# Nanobody substitutions against a DUF4440 domain-containing protein

Target, a DUF4440 domain-containing protein from Betaproteobacteria: MDPTLTQQLSQQEALLHRPEIRNQPGRVSQLLHPAFEETGRSGQRYTREQVLEALRNESDAAEIVADGYAATELAPGVALLTYRSTQRDAQGLRSKHTLRSSIWLLTDGHWQLRYHQGTPAQDIW

Starting nanobody (each chain is numbered sequentially): EVQLVESGGGLVQAGESLRLSCAASGSIDDIDAMGWYRQPPGKQREGVAAIDSGGVTEYAESVKGRFAISKANAKNTVYLQMNSLRPEDTAVYYCKVNVFIRNYWGQGTQVTVSS

Structure prediction before any mutation:
């Protein structure tokens, strides 16, 4: 675990959780690698453009609550970030306890999210 | 793309039970969570119960022990069993289905509990 890298990448990941960032496609696209893809909790795969479209159409955005961040640089400019999350919707219900993994790539001095995967957690908190 | 059909509401006496159902159809192979919400007269909509794809349930404190959420995956249907109903449970009850980032809401079904 690299504490400095963990702080930097968790802050960038957390930007993608904030409703005020998620509804700004220009800001989100700057954080996403051109080849970004995601596998959701259901096992469904989503392309970069599908994720951007879904965020543009998001209403009633839930508060994403995340902790337990740990980053490891697997190779120069290649980082694995792991953490856990849950969400609380606008009406107060908590749901979607999820273990999450992200691959961030350093491109021209900027980290971009290349891949994200969420897995339903077996143990909840 | 996703259609929700709610049923089971009505008028009942305090202490009685009702069972709500919500059937989802359309592009629904990737449902992450389903839930029940209610809007009491003159108040904001509030969460009642939710169940995720892994079967984990959450309840509002006001309904714990009285209400039970369940689902039938083969029918993409979520249920709310409401026992020991009280006048303060009177509300329009809404179904919500979450698919990835998107939320879909039903039109609501009225539940009225008289003393």
């Amino acid at each position: 675990m690299d504490p400095t890298l963990t702080q930097q990448l968790s802050q960038q990941e957390a930007l993608l959780h904030r409703p005020e960032i998620r509804n700004q496609p220009g800001r989100v696209s700057q954080l996403l690698h051109p080849a970004f893809e995601e596998t959701g909790r259901s096992g469904q795969r989503y392309t970069r453009e599908q994720v951007l479209e879904a965020l543009r159409n998001e209403s009633d955005a839930a508060e994403i609550v995340a902790d337990g961040y740990a980053a490891t640089e697997l190779a120069p400019g290649v980082a694995l970030l792991t953490y856990r999350s849950t969400q609380r919707d606008a009406q107060g219900l908590r749901s979607k306890h999820t273990l999450r993994s992200s691959i961030w790539l350093l491109t021209d001095g900027h980290w971009q999210l290349r891949y994200h995967q969420g897995t339903p957690a077996q143990d909840i908190w | 793309e996703v259609q929700l059909v709610e049923s089971g509401g009505g008028l009942v006496q305090a202490g009685e039970s009702l069972r709500l159902s919500c059937a989802a159809s359309g592009s629904i192979d990737d449902i992450d969570a389903m839930g029940w919400y209610r809007q009491p007269p003159g108040k904001q909509r509030e969460g009642v119960a939710a169940i995720d794809s892994g079967g984990v349930t959450e309840y509002a404190e006001s309904v714990k022990g009285r209400f039970a959420i369940s689902k039938a995956n083969a029918k993409n249907t979520v249920y709310l069993q409401m026992n020991s109903l009280r006048p303060e449970d009177t509300a329009v009850y809404y179904c919500k289905v979450n698919v990835f980032i998107r939320n879909y809401w039903g039109q609501g079904t009225q539940v009225t509990v008289s003393s």

All structures and binding changes here are computed predictions, unconfirmed by measurement.

## Variant 1

In the binder's CDR2, S53 grazes target R41 and P120, and V56 rests on target I124. In CDR3, I101 contacts target A54, L55 and E58. How do S53→T, V56→T and I101→V affect complex formation?

Result: Complex formation is predicted to be favoured, so this becomes the reference, the design to beat. T53 packs against target P120, T56 retains I124, and V101 gives up L55. Threonine's extra methyl may help at 53, but no substitution is isolated.

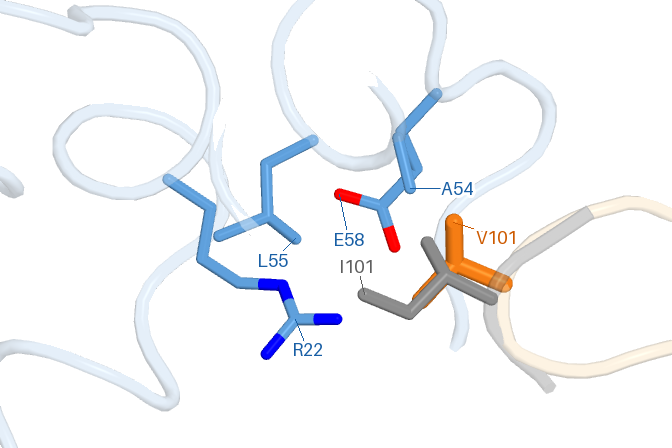
I101→V beside target A54, L55 and E58, with the old side chain gray, the new one orange and target residues blue. Only one of the repeated predictions is pictured each time, with dashes for its possible hydrogen bonds; the discussion ignores those that don't recur across predictions.

## Variant 2

Binder D52 forms a salt bridge with target R41, T56 contacts target I124, and N103 brushes target S59 and D60. Are D52→N, T56→V and N103→D expected to enhance or reduce affinity?

Result: Expected to be strongly reducing, with no reliable binding pose. The reference stays. The starting design accommodates V56, so the likelier causes are neutralising D52 or placing an acid near target D60.

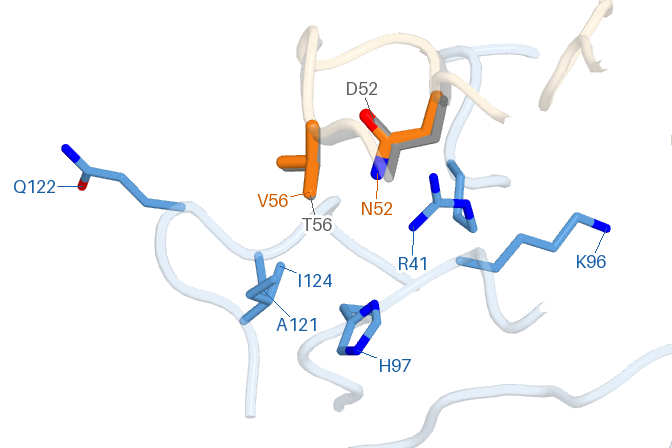
D52→N and T56→V overlaid on the reference pose, near target R41 and I124.

## Variant 3

Binder D30, in CDR1, contacts target Q44 and hydrogen-bonds to Y46. Binder F100 lies against target E38, Y46, V51 and A54. Do D30→N and F100→Y weaken the interaction?

Result: No, it is predicted to tighten, and both carry forward. N30 keeps only target Q44. Y100 loses target V51 but hydrogen-bonds to E38, suggesting that a hydroxyl-bearing ring suits this partly polar patch, though N30 may contribute.

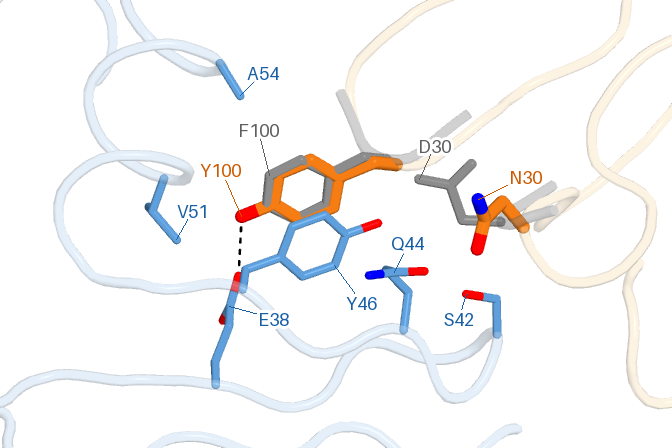
F100→Y and D30→N near target E38, Q44 and Y46.

## Variant 4

Binder D52 pairs with target R41, Y59 skims target L93, and N98 hydrogen-bonds to target K96. What is the binding consequence of D52→E, Y59→L and N98→R?

Result: A large predicted decline; the reference stands. E52 retains the salt bridge, while L59 makes no lasting contact. R98 pairs with target E58 but approaches R22 and K96, whose repulsion may outweigh that gain.

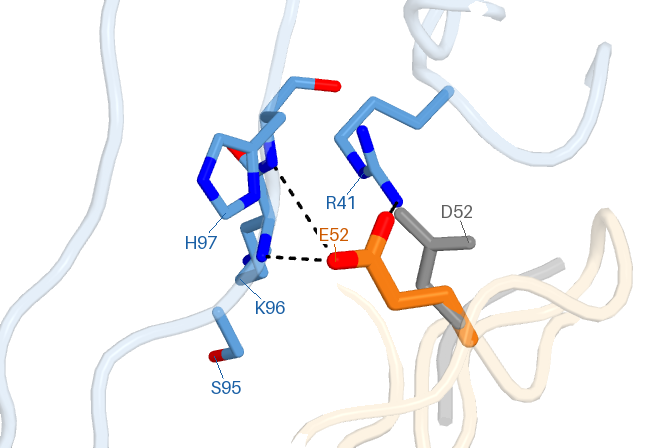
D52→E beside target R41, K96 and H97.

## Variant 5

Binder I31 lightly contacts target S42, binder K96 forms a salt bridge with target D89, and N98 bonds to target K96. Predict the effect of I31→H, K96→Y and N98→Q on complex formation.

Result: It is predicted to be strongly disfavoured, with no dependable pose, and the reference is kept. Tyrosine cannot supply a positive charge to target D89, one plausible cause among three substitutions.

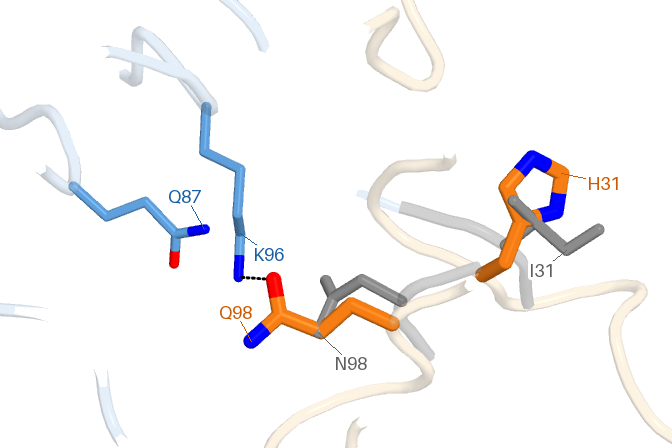
N98→Q and I31→H, with target Q87 and K96.

## Variant 6

Binder D32 pairs with target R41 and contacts S42 and K96, while binder Y100 hydrogen-bonds to target E38. Should D32→S and Y100→F raise or lower affinity?

Result: Affinity is expected to fall sharply, and no convincing pose emerges. The reference remains. Earlier designs dock with F100, so losing the acid at 32 probably matters more.

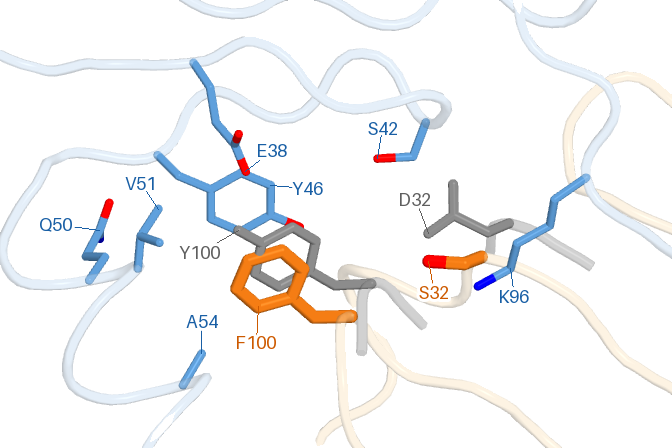
Y100→F and D32→S near target E38, S42, Y46 and K96.

## Variant 7

Binder N30 rests on target Q44, and binder E58, in CDR2, contacts target R94 and H97. Do N30→G and E58→D weaken binding?

Result: No, predicted binding is essentially unaffected, and neither is kept. G30 only grazes the target, while D58 still contacts target R94 and bonds to its backbone. Both positions appear to tolerate shorter residues.

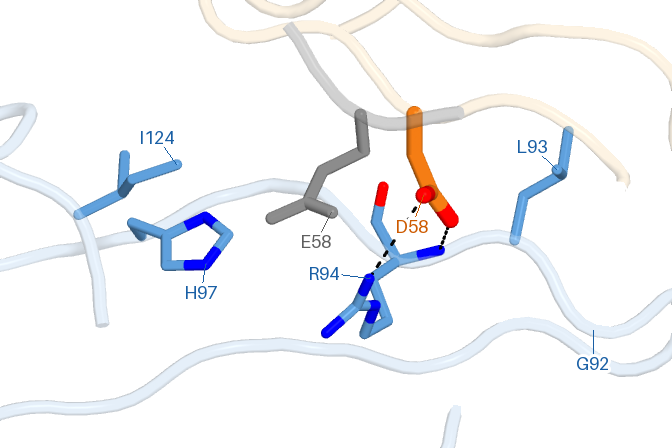
E58→D beside target R94 and H97.

## Variant 8

Binder T56 contacts target I124, and Y100 lies against target E38, Y46 and A54. How does binding respond to T56→K and Y100→R?

Result: A predicted decline, leaving the reference in place. K56 trades target I124 for a bond to Q122's backbone. R100 forms a salt bridge with target E38 but loses A54. The new polar contacts apparently fail to repay the lost nonpolar packing.

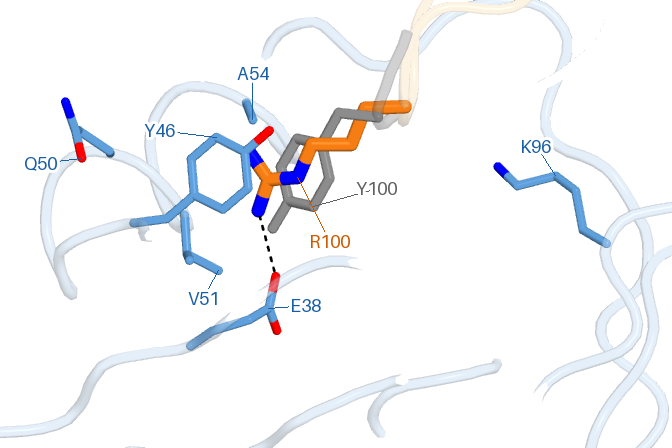
Y100→R near target E38, Y46 and A54.

## Variant 9

Binder D32 pairs with target R41, T57 brushes target I124, and binder K96 pairs with target D89. What do D32→H, T57→I and K96→V do to complex formation?

Result: It is predicted to be heavily disfavoured, without a trustworthy pose, so the reference holds. Two salt-bridging side chains disappear together, and either loss could be responsible.

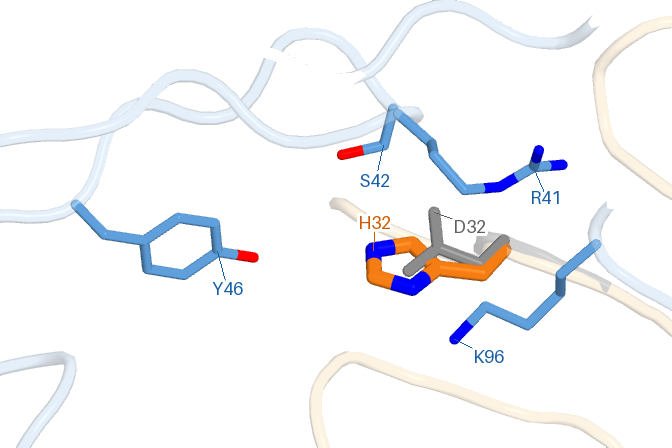
D32→H superimposed on the reference pose, near target R41, S42 and K96.

## Variant 10

Binder N98 hydrogen-bonds to target K96, and V101 contacts target A54 and E58. Are N98→D and V101→I expected to enhance or reduce affinity?

Result: Expected to do neither; the reference is unchanged. D98 forms a salt bridge with target K96, and I101 regains L55. However, binder Y100 loses its backbone bond to target K96, possibly offsetting those gains.

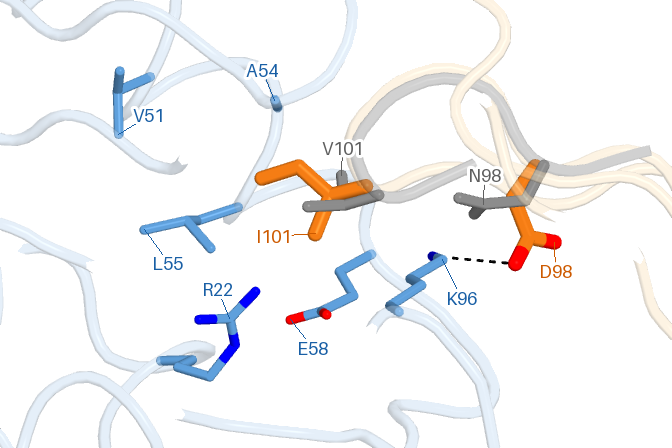
V101→I and N98→D near target A54, L55, E58 and K96.

## Variant 11

Binder D29 has no persistent target contact, G54 skims target P120, and T56 rests on target I124. Do D29→S, G54→I and T56→V weaken the interaction?

Result: No, it is predicted to stay much the same, and the reference continues. S29 remains unengaged, I54 packs against target P120 and Q122, and V56 retains I124. This edge seems to accept extra bulk without rewarding it.

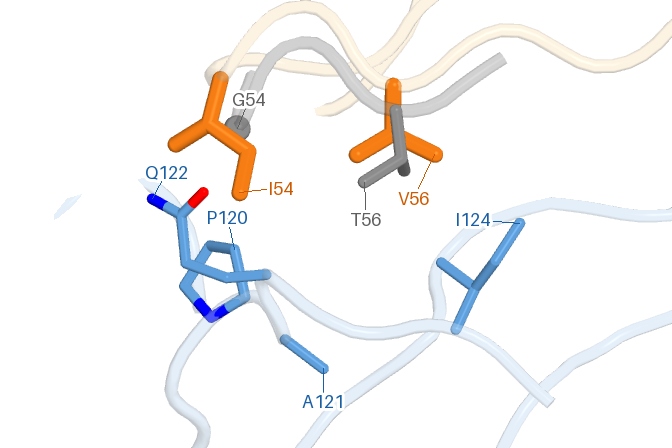
T56→V and G54→I beside target P120, Q122 and I124.

## Variant 12

In CDR1, binder I28 makes no lasting target contact, and A33 just reaches target K96. Describe the binding consequence of I28→V and A33→V.

Result: A predicted improvement, giving a new reference. V28 stays uninvolved, whereas V33 packs against target S95 and K96, and neighbouring binder D32 regains a salt bridge with target K96. Better filling at 33 is the likely reason, though it is not tested alone.

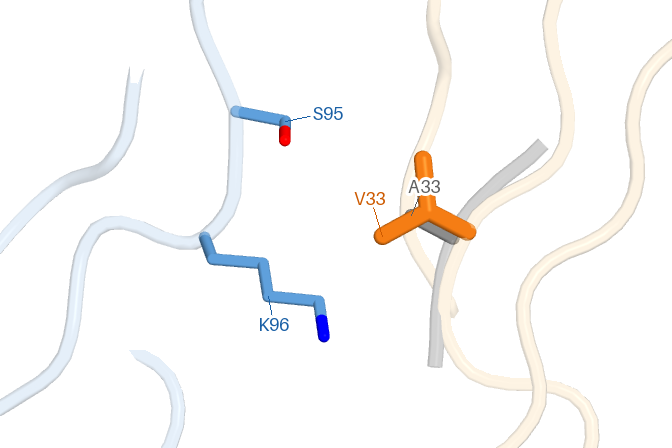
A33→V beside target S95 and K96.

## Variant 13

Binder D52 pairs with target R41, and N98 bonds to target K96. Predict how D52→E and N98→K affect complex formation.

Result: It is predicted to be disfavoured; the reference stays. E52 keeps its salt bridge and adds bonds to target K96 and H97. K98 bonds to target Q87 but sits near the like-charged K96. Repulsion would also fit variant 4, although both variants contain E52, which could share the blame.

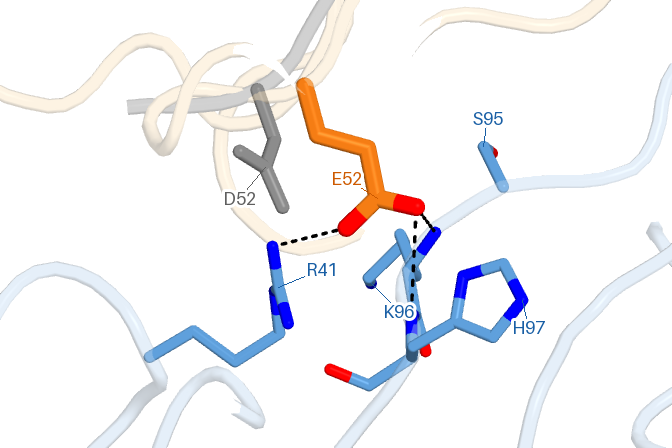
D52→E near target R41, S95, K96 and H97.

## Variant 14

Binder E58 contacts target R94 and H97, and Y100 engages target E38, Y46 and A54. Should E58→D and Y100→Q raise or lower affinity?

Result: Affinity is expected to drop, and neither is adopted. D58 holds target R94, while Q100 keeps Y46 but loses E38 and A54. Since variant 7 tolerates D58, the missing ring is the likelier cause.

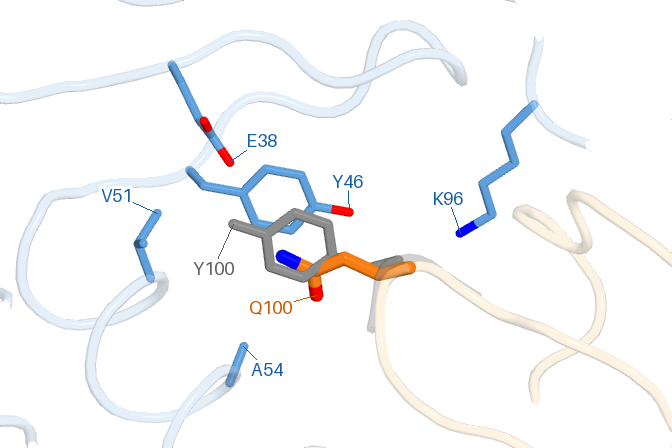
Y100→Q near target E38, Y46 and A54.

## Variant 15

Binder A50 contacts target L93, D52 pairs with target R41, and V101 lies against target A54 and E58. Do A50→F, D52→W and V101→H weaken the interaction?

Result: Yes, severely in the prediction, which yields no credible pose. The reference stands. Three larger rings may crowd the interface, and tryptophan cannot replace the charge at 52.

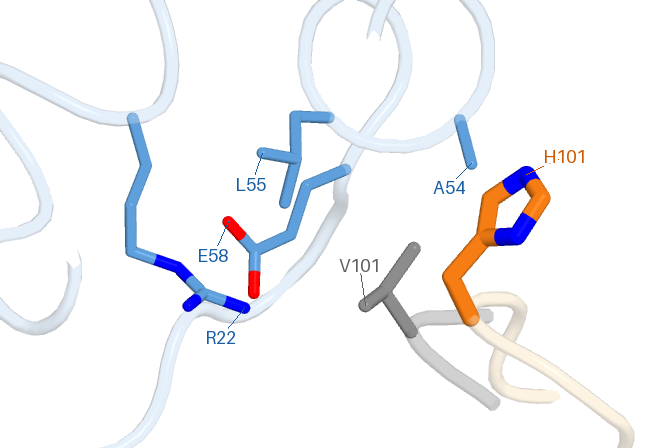
V101→H overlaid on the reference pose, near target A54, L55 and E58.

## Variant 16

Binder D32 forms salt bridges with target R41 and K96, and binder E58 contacts target R94 and H97. What follows for binding from D32→N and E58→F?

Result: A steep predicted decline; the reference is retained. The binder docks differently, with N32 against target Q11 and F58 against P3 and Q7. Removing two acids probably undermines its hold on the original basic patch.

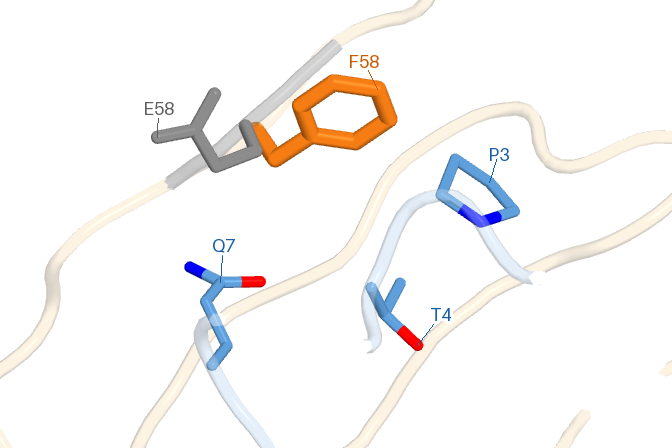
E58→F near target P3, T4 and Q7, with the reference laid onto the variant's pose.

## What the predictions favor

Variant 12 is the best design overall, predicted to bind far better than the start: EVQLVESGGGLVQAGESLRLSCAASGSVDNIDVMGWYRQPPGKQREGVAAIDTGGTTEYAESVKGRFAISKANAKNTVYLQMNSLRPEDTAVYYCKVNVYVRNYWGQGTQVTVSS

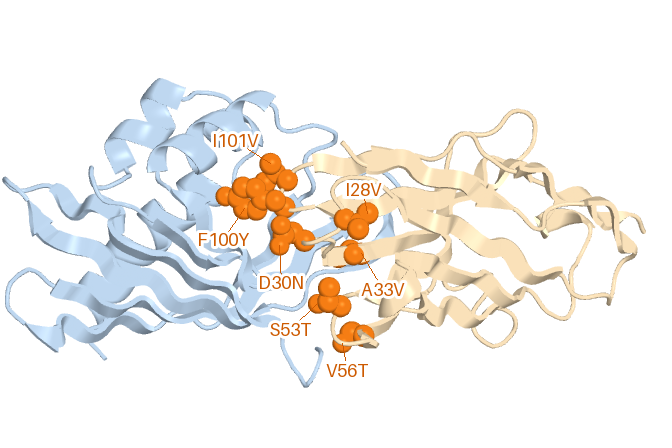
The whole final complex, with the target pale blue, the binder pale orange and side chains that differ from the start as orange spheres.

The predictions favor complementary charges: binder D32 and D52 facing target R41, with D32 also reaching target K96, and binder K96 facing target D89. Every variant removing one of these charges fares far worse, although always alongside other substitutions.

Binder position 100 appears to want an aromatic ring, preferably tyrosine, against target E38, Y46 and A54. Modest side chains suit the packing sites: valine at 33, valine or isoleucine at 101, and threonine or valine at 56. Asparagine or aspartate fits 98, and either acid fits 58. Binder framework residues Y37, R45, G47 and W105 all contact target Q91, but their replacement is untested.

The predictions argue against neutralising the salt bridges, placing a positive charge at 98 beside target K96, exchanging the ring at 100 for a flexible polar chain, or adding several bulky rings at once.